Researcher: The target is a Sordariales protein, annotated as NACHT-NTPase and P-loop NTPases N-terminal domain-containing.

Target sequence: MEGFSTASAAATCSAISKKANETAFAIDTVAAEPRSSGHPDVQKELAFLSIRLQQLCQHSDQLASCLVDDPVVSPKLQAILAQVLPECDKAVTDVADEVSRVRSGSVTHAINLMAVSQYQRLVAAYSRIVIFASQLSTIDIDEEQESKLAHADAHQLLETVDTAAQHVRISSGIFVAPN

Starting minibinder: MEILTKEDFDEELGKGLRYQIEYVRFLIEYLKKKEKAVGDPNSKEAKKYRSNIRSLKAFLAMLLE

Backbone model:
Amino acid sequence: MEGFSTASAAATCSAISKKANETAFAIDTVAAEPRSSGHPDVQKELAFLSIRLQQLCQHSDQLASCLVDDPVVSPKLQAILAQVLPECDKAVTDVADEVSRVRSGSVTHAINLMAVSQYQRLVAAYSRIVIFASQLSTIDIDEEQESKLAHADAHQLLETVDTAAQHVRISSGIFVAPN
Amino acid sequence: MEILTKEDFDEELGKGLRYQIEYVRFLIEYLKKKEKAVGDPNSKEAKKYRSNIRSLKAFLAMLLE
């Protein structure tokens, strides 16, 4: 009885969208502060991450709209929604938490440019998957044709993004204390 | 546990992107066949297939950037 719900997935998309937008705004605020003004490389990388989060906000809103408007729910779409959306939410939450710590503290933090670059590319990858899910929600495809090419590759897509996300979580935080 | 290098991170995201490109190309060709099979180009079904194809082509262009 308890199973996949498009309403629940749409609510998750809306939550991701709101959090991405708020996080993008918070990053823009940090990038504009005096402690960042003498560091054009830092300002550039933070701006890029903010843009990726704004794009994720837009695409997550679109997916939420698709999911409440009579979607076609294929097994591939259901797998994407069940497996990717929680990881996307966690990635956005991790960035939000880091920004919140920096904004609440008085200590100057160094920017880990490698981590910023990896997060923005990861967020961009999530946006591409969210767009893909929106496309799939409008397409009714024969199981016979779907199984010929795409079935094994769909699992590979989900695994590659999950592996990359774990790497970012293990290897770095965006804002590093100067100690 | 094994920690990915920068090169491994880029390679993993590249695999995912390549898969998306291949699948989007598959969907476009699949929908073109479905559109042709409908017969009536003014039918509701044919119009929907063309709309989906247009959207997928725009998405494909984005992926190839």

Modeller: All structures and binding effects here come from computation, not measurement.

Researcher: Does the binder carrying M1F, K6A and L27N outperform the starting design, our reference?

Modeller: No, it is predicted to underperform badly, with no reliable pose. In the reference, Met1 rests against target Ile170 and Lys6 against Met114. Leu27, in the binder's first helix, grazes target Phe132, Leu136, Ile139 and Ile141, a greasy patch that may suit polar asparagine poorly.

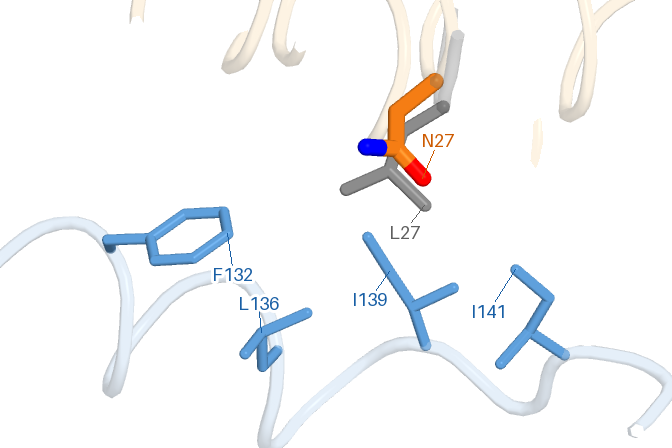
L27N overlaid on the earlier pose near target Phe132 and Leu136, with the old side chain gray, the new orange and target residues blue. In every panel, a dashed line is a polar contact in that particular model; the description keeps to bonds found in a majority of the models.

Researcher: How does Y19M, Y30R, S55Y stack up against the reference?

Modeller: Far behind in the prediction, without a dependable pose. Both replaced tyrosines hydrogen-bond to target backbone, Tyr19 at Ala154 and Tyr30 at Asp140 and Asp142. Losing them may matter, as may added bulk at Ser55, beside target Gln135.

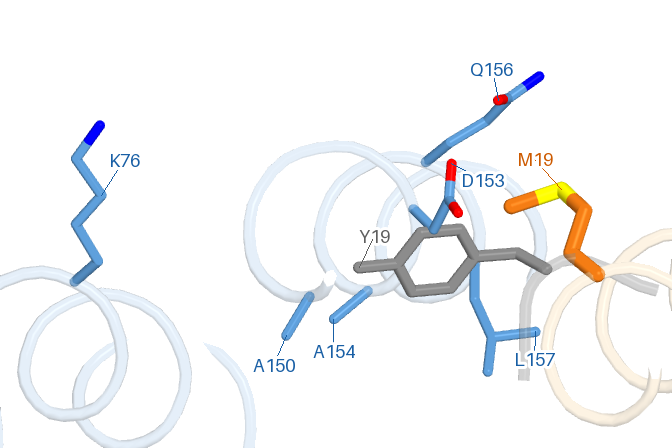
Y19M near target Asp153, Ala154 and Leu157.

Researcher: What do F9Y, E22R and Y30W do to the interaction?

Modeller: They are predicted to tighten it, and this candidate becomes the reference. Tyr9 keeps most of phenylalanine's packing and adds a hydrogen bond to the target's Gln118 backbone. Arg22 replaces an acid near target Asp153 and forms a salt bridge there. Trp30 gives up tyrosine's hydrogen bonds but still lies against target Ile141. No mutation can be credited alone.

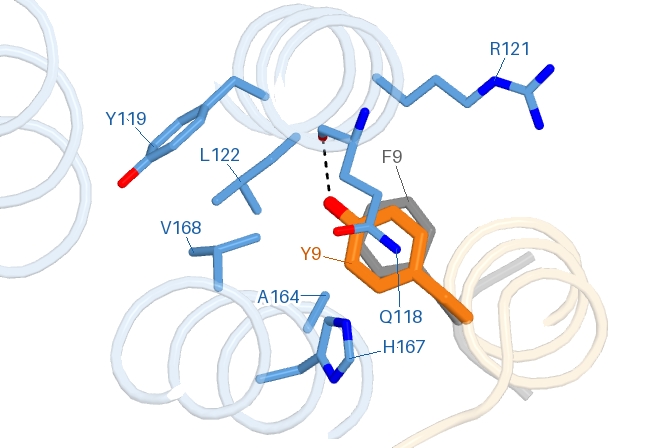
F9Y near target Gln118, His167 and Val168.

Researcher: Do E12F, F59H and M62E weaken or strengthen the grip?

Modeller: The predicted grip is much weaker, with no trustworthy pose. Glu12 normally meets target Thr160 and Thr163. In the binder's second helix, Phe59 and Met62 cover target Ile131, which polar replacements probably do less well.

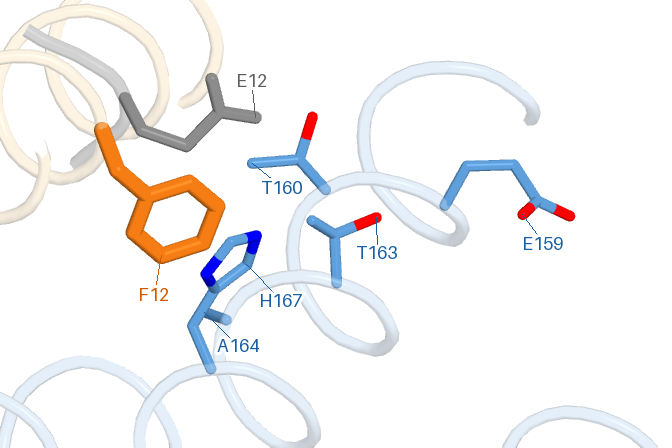
E12F near target Thr160 and Thr163.

Researcher: Is L4M, K48R, F59H a gain, a loss or neutral?

Modeller: A large predicted loss, with placement uncertain. The reference's Leu4, in the N-terminal loop, holds target His167, and Lys48 bonds to the backbone of target Thr138. F59H recurs, casting suspicion on it without isolating it.

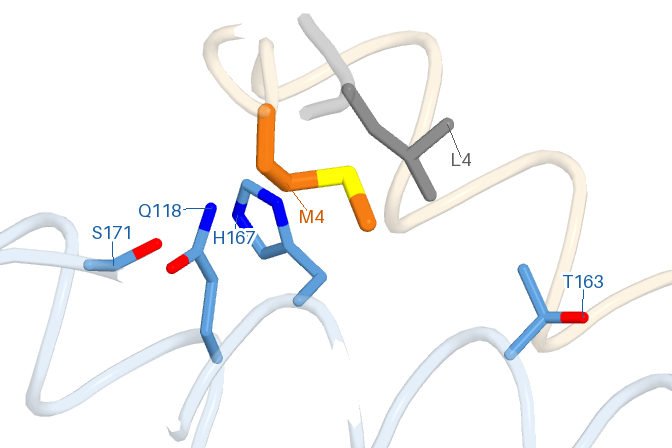
L4M overlaid on the earlier pose near target His167.

Researcher: Does E2I, Q20L, N52Q outperform the reference?

Modeller: No, predicted performance is on par, so the reference stays. Ile2 gains packing around target Gln166. Leu20 trades glutamine's bond to the target's Arg128 backbone for contact with Phe132. Gln52 keeps asparagine's bond to target Thr138 but leaves Ile139. These changes may cancel out.

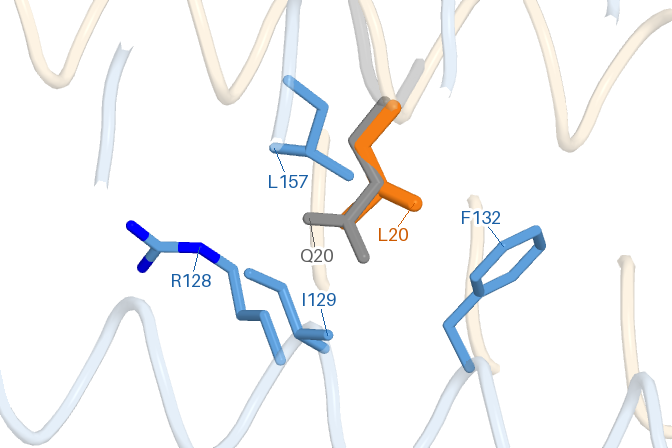
Q20L near target Arg128, Phe132 and Leu157.

Researcher: How does I3V, Q20V, N52S compare?

Modeller: It is predicted to trail far behind, with no convincing pose. Each side chain shortens, perhaps falling short of its target partner: Ile170 for position 3, Arg128 and Leu157 for 20, and Thr138 for 52.

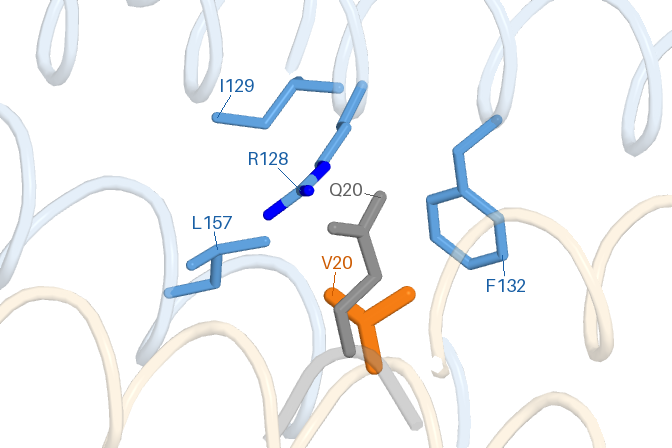
Q20V near target Arg128 and Leu157.

Researcher: What do G16Q, K33S and F59D do to the interaction?

Modeller: They loosen it sharply in the prediction, leaving the pose unresolved. Gly16 and Lys33 only brush the target, though glutamine could crowd its Leu157. Asp59 would put a charge where phenylalanine covers target Ile131 and Phe132, a likely penalty.

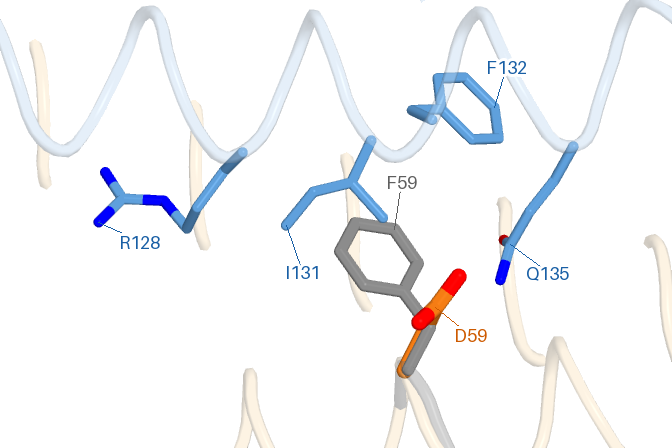
F59D overlaid on the earlier pose near target Ile131 and Phe132.

Researcher: Do K6R, Y9H and V24D weaken or strengthen the grip?

Modeller: They are expected to weaken it greatly, and no credible pose emerges. Arg6 keeps a positive charge that sits near target Arg121 in the reference. His9 offers less surface than tyrosine, and Asp24 puts an acid where valine meets target Phe132. Any could contribute.

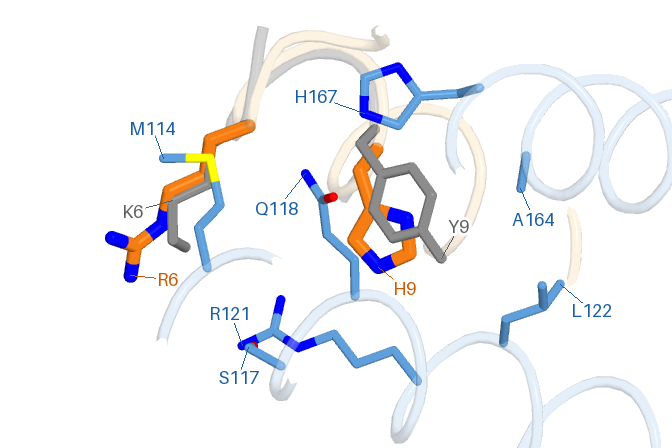
Y9H and K6R overlaid on the earlier pose near target Gln118 and Arg121.

Researcher: Gain, loss or neutral for I3L, D10E, W30L?

Modeller: Neutral, by prediction, so none is kept. Leu3 retains target Ile170 and adds His167, while Glu10 preserves the salt bridge to Arg121. Leu30 loses tryptophan's hold on target Ile141 and Asp142, which appears dispensable in this combination.

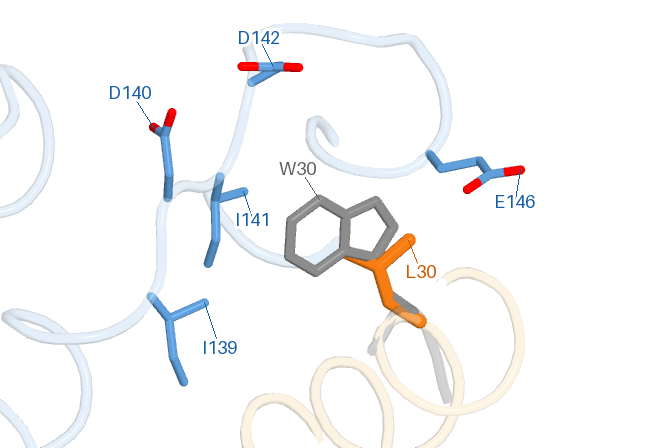
W30L near target Ile141 and Asp142.

Researcher: Does Q20L, Y23M, N52Q outperform the reference?

Modeller: Yes, it is predicted to, and becomes the new reference. Leu20 again reaches target Phe132, and Gln52 bonds to Thr138. Met23 drops tyrosine's contacts with target Lys76 and Ala150, adds Asp153 and Leu157, and keeps Phe132. Since Q20L and N52Q came out level alongside E2I, flexible methionine plausibly helps, though it never appears as a lone mutation.

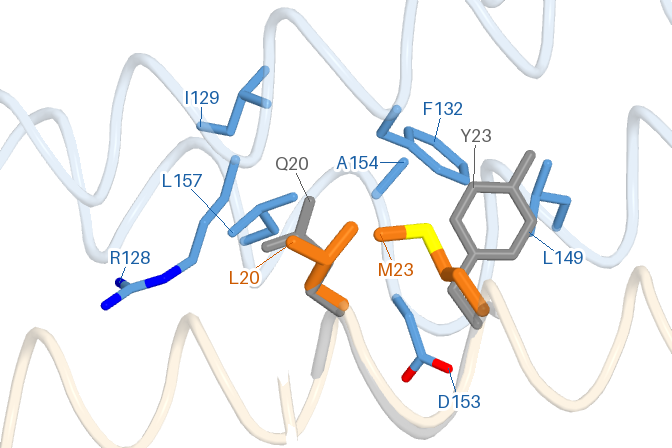
Y23M and Q20L near target Phe132 and Leu157.

Researcher: How does F26A, W30Y, S55G stack up?

Modeller: Roughly level in the prediction, so the reference stands. Ala26 sheds most of the packing on target Lys148 and Leu149, and Gly55 loses serine's bond to Gln135. Tyr30 regains its bonds to the target's Asp140 and Asp142 backbone, possibly compensating.

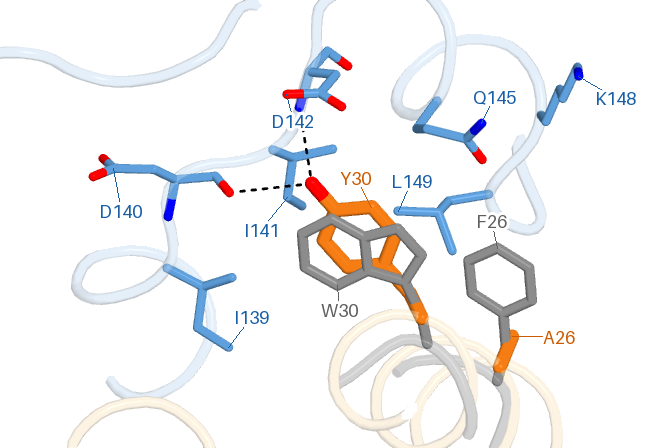
W30Y and F26A near target Asp140, Asp142 and Leu149.

Researcher: What do K6I, L13G and L27M do to the interaction?

Modeller: The modelled interaction loosens greatly and the binder shifts. Ile6 leaves target Met114, and Gly13 loses Arg121 and Ala164; glycine may also destabilize the helix. Met27 keeps target Leu136 but swaps Phe132 and Leu149 for Ile139. The binder's hydrogen bonds from Leu4 and Tyr9 also disappear.

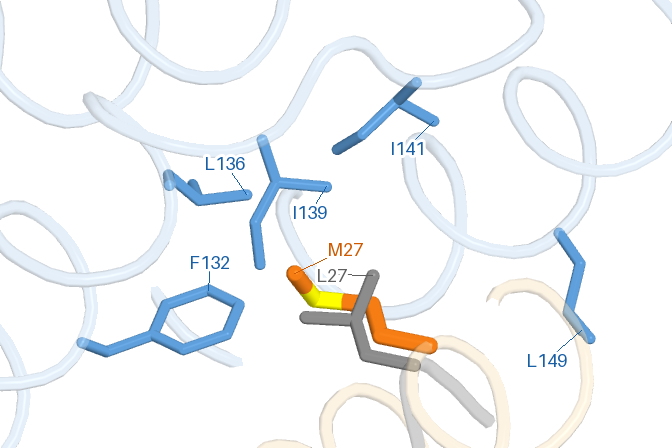
L27M near target Phe132, Leu136 and Ile139.

Researcher: Do I3R, L13F and F26Y weaken or strengthen the grip?

Modeller: They weaken the predicted grip. Arg3 lets go of target Ile170, and Tyr26 exchanges Lys148 for Glu146. Phe13 reaches further, to target Leu122 and Ala125, yet the binder's Leu4 and Tyr9 lose their hydrogen bonds. The larger ring may displace its neighbors, or Arg3 may loosen the loop.

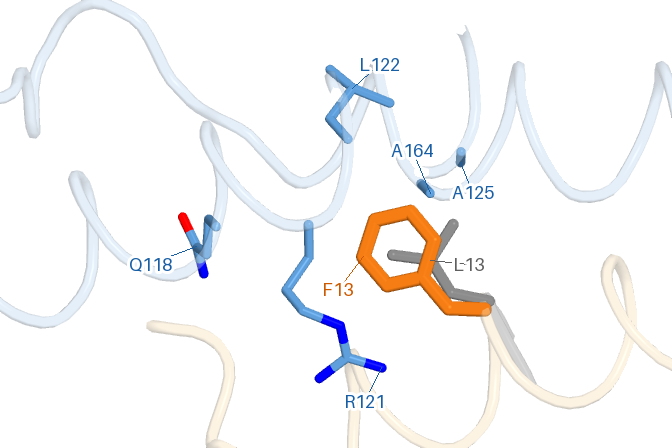
L13F near target Arg121, Leu122 and Ala125.

Researcher: Is E12R, L20E, L56I a gain, a loss or neutral?

Modeller: A heavy computed loss, with no well-defined pose. Arg12 reverses the charge beside target Thr160 and Thr163, and Ile56 alters the shape facing Gln135. Glu20 might pair with target Arg128, but burying it beside Phe132 and Leu157 is probably costly.

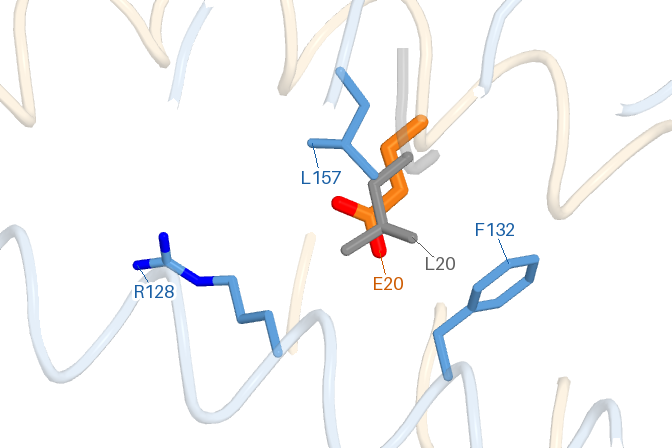
L20E overlaid on the earlier pose near target Arg128, Phe132 and Leu157.

Researcher: Does Y9F, M23Y, W30L outperform the reference?

Modeller: No, it is predicted to fall far short. Phe9 loses the bond to target Gln118, Tyr23 leaves Leu157, and Leu30 keeps only Ile141. Each residue was tolerated in an earlier design, so these contacts do not fully explain the size of the drop.

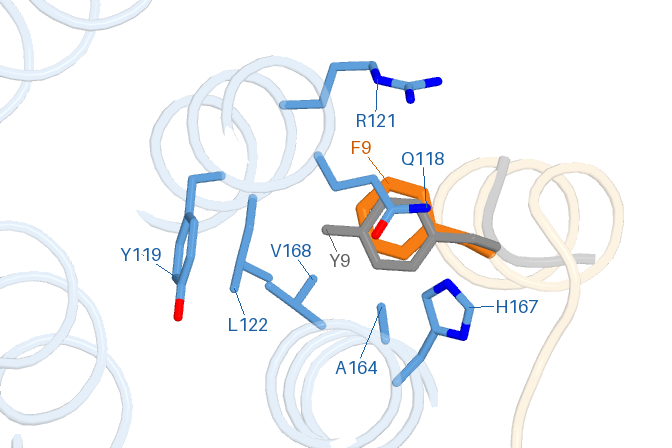
Y9F near target Gln118, Arg121 and His167.

Researcher: How does L4F, Y9E, E12D compare?

Modeller: Far behind, as modelled. Phe4 loses leucine's hold on target His167. Glu9 still touches target Gln118 but lacks tyrosine's hydrogen bond and its packing on Ala164, His167 and Val168. The shorter Asp12 only skims target Thr160 and Thr163. Together they seem to release this end of the binder.

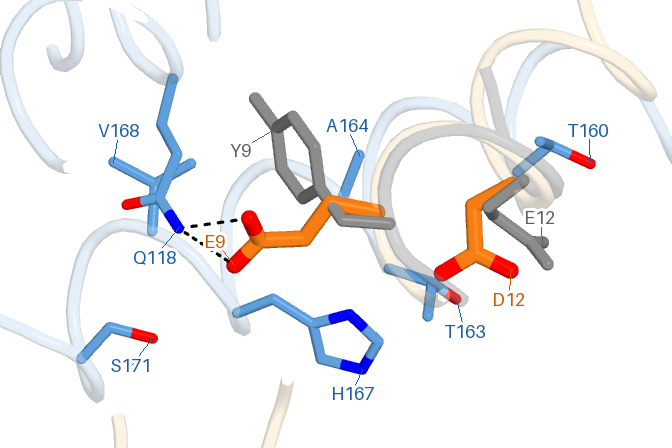
Y9E and E12D near target Gln118, Thr163 and His167.

Researcher: Which design comes out best overall?

Modeller: The current reference, carrying F9Y, Q20L, E22R, Y23M, Y30W and N52Q. It is predicted to bind better than the start, with a confidently modelled interface.

Final sequence: MEILTKEDYDEELGKGLRYLIRMVRFLIEWLKKKEKAVGDPNSKEAKKYRSQIRSLKAFLAMLLE

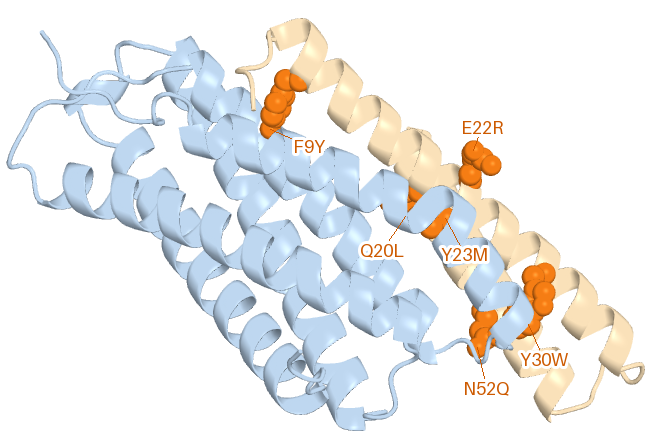
The final complex, with the target pale blue, the binder pale orange and side chains that differ from the start as orange spheres.

Researcher: What does this target want from a binder?

Modeller: The predictions favor hydrophobic coverage around target Phe132, supplied by binder Leu20, Met23, Val24, Leu27 and Phe59. At the N-terminal end, they favor Leu4 against target His167, a ring at position 9, preferably tyrosine bonding to Gln118, and a medium-sized leucine at 13.

Polar partners complete the best design: an acid at 10 for target Arg121, arginine at 22 for Asp153, and an amide at 52 for the Thr138 backbone. Positions 26, 30 and 55 tolerate change in some combinations.

The predictions argue against acids at 9, 20, 24 or 59, polar residues at 27 or 59, and glycine or phenylalanine at 13. Because every candidate combines mutations, these preferences remain inferences.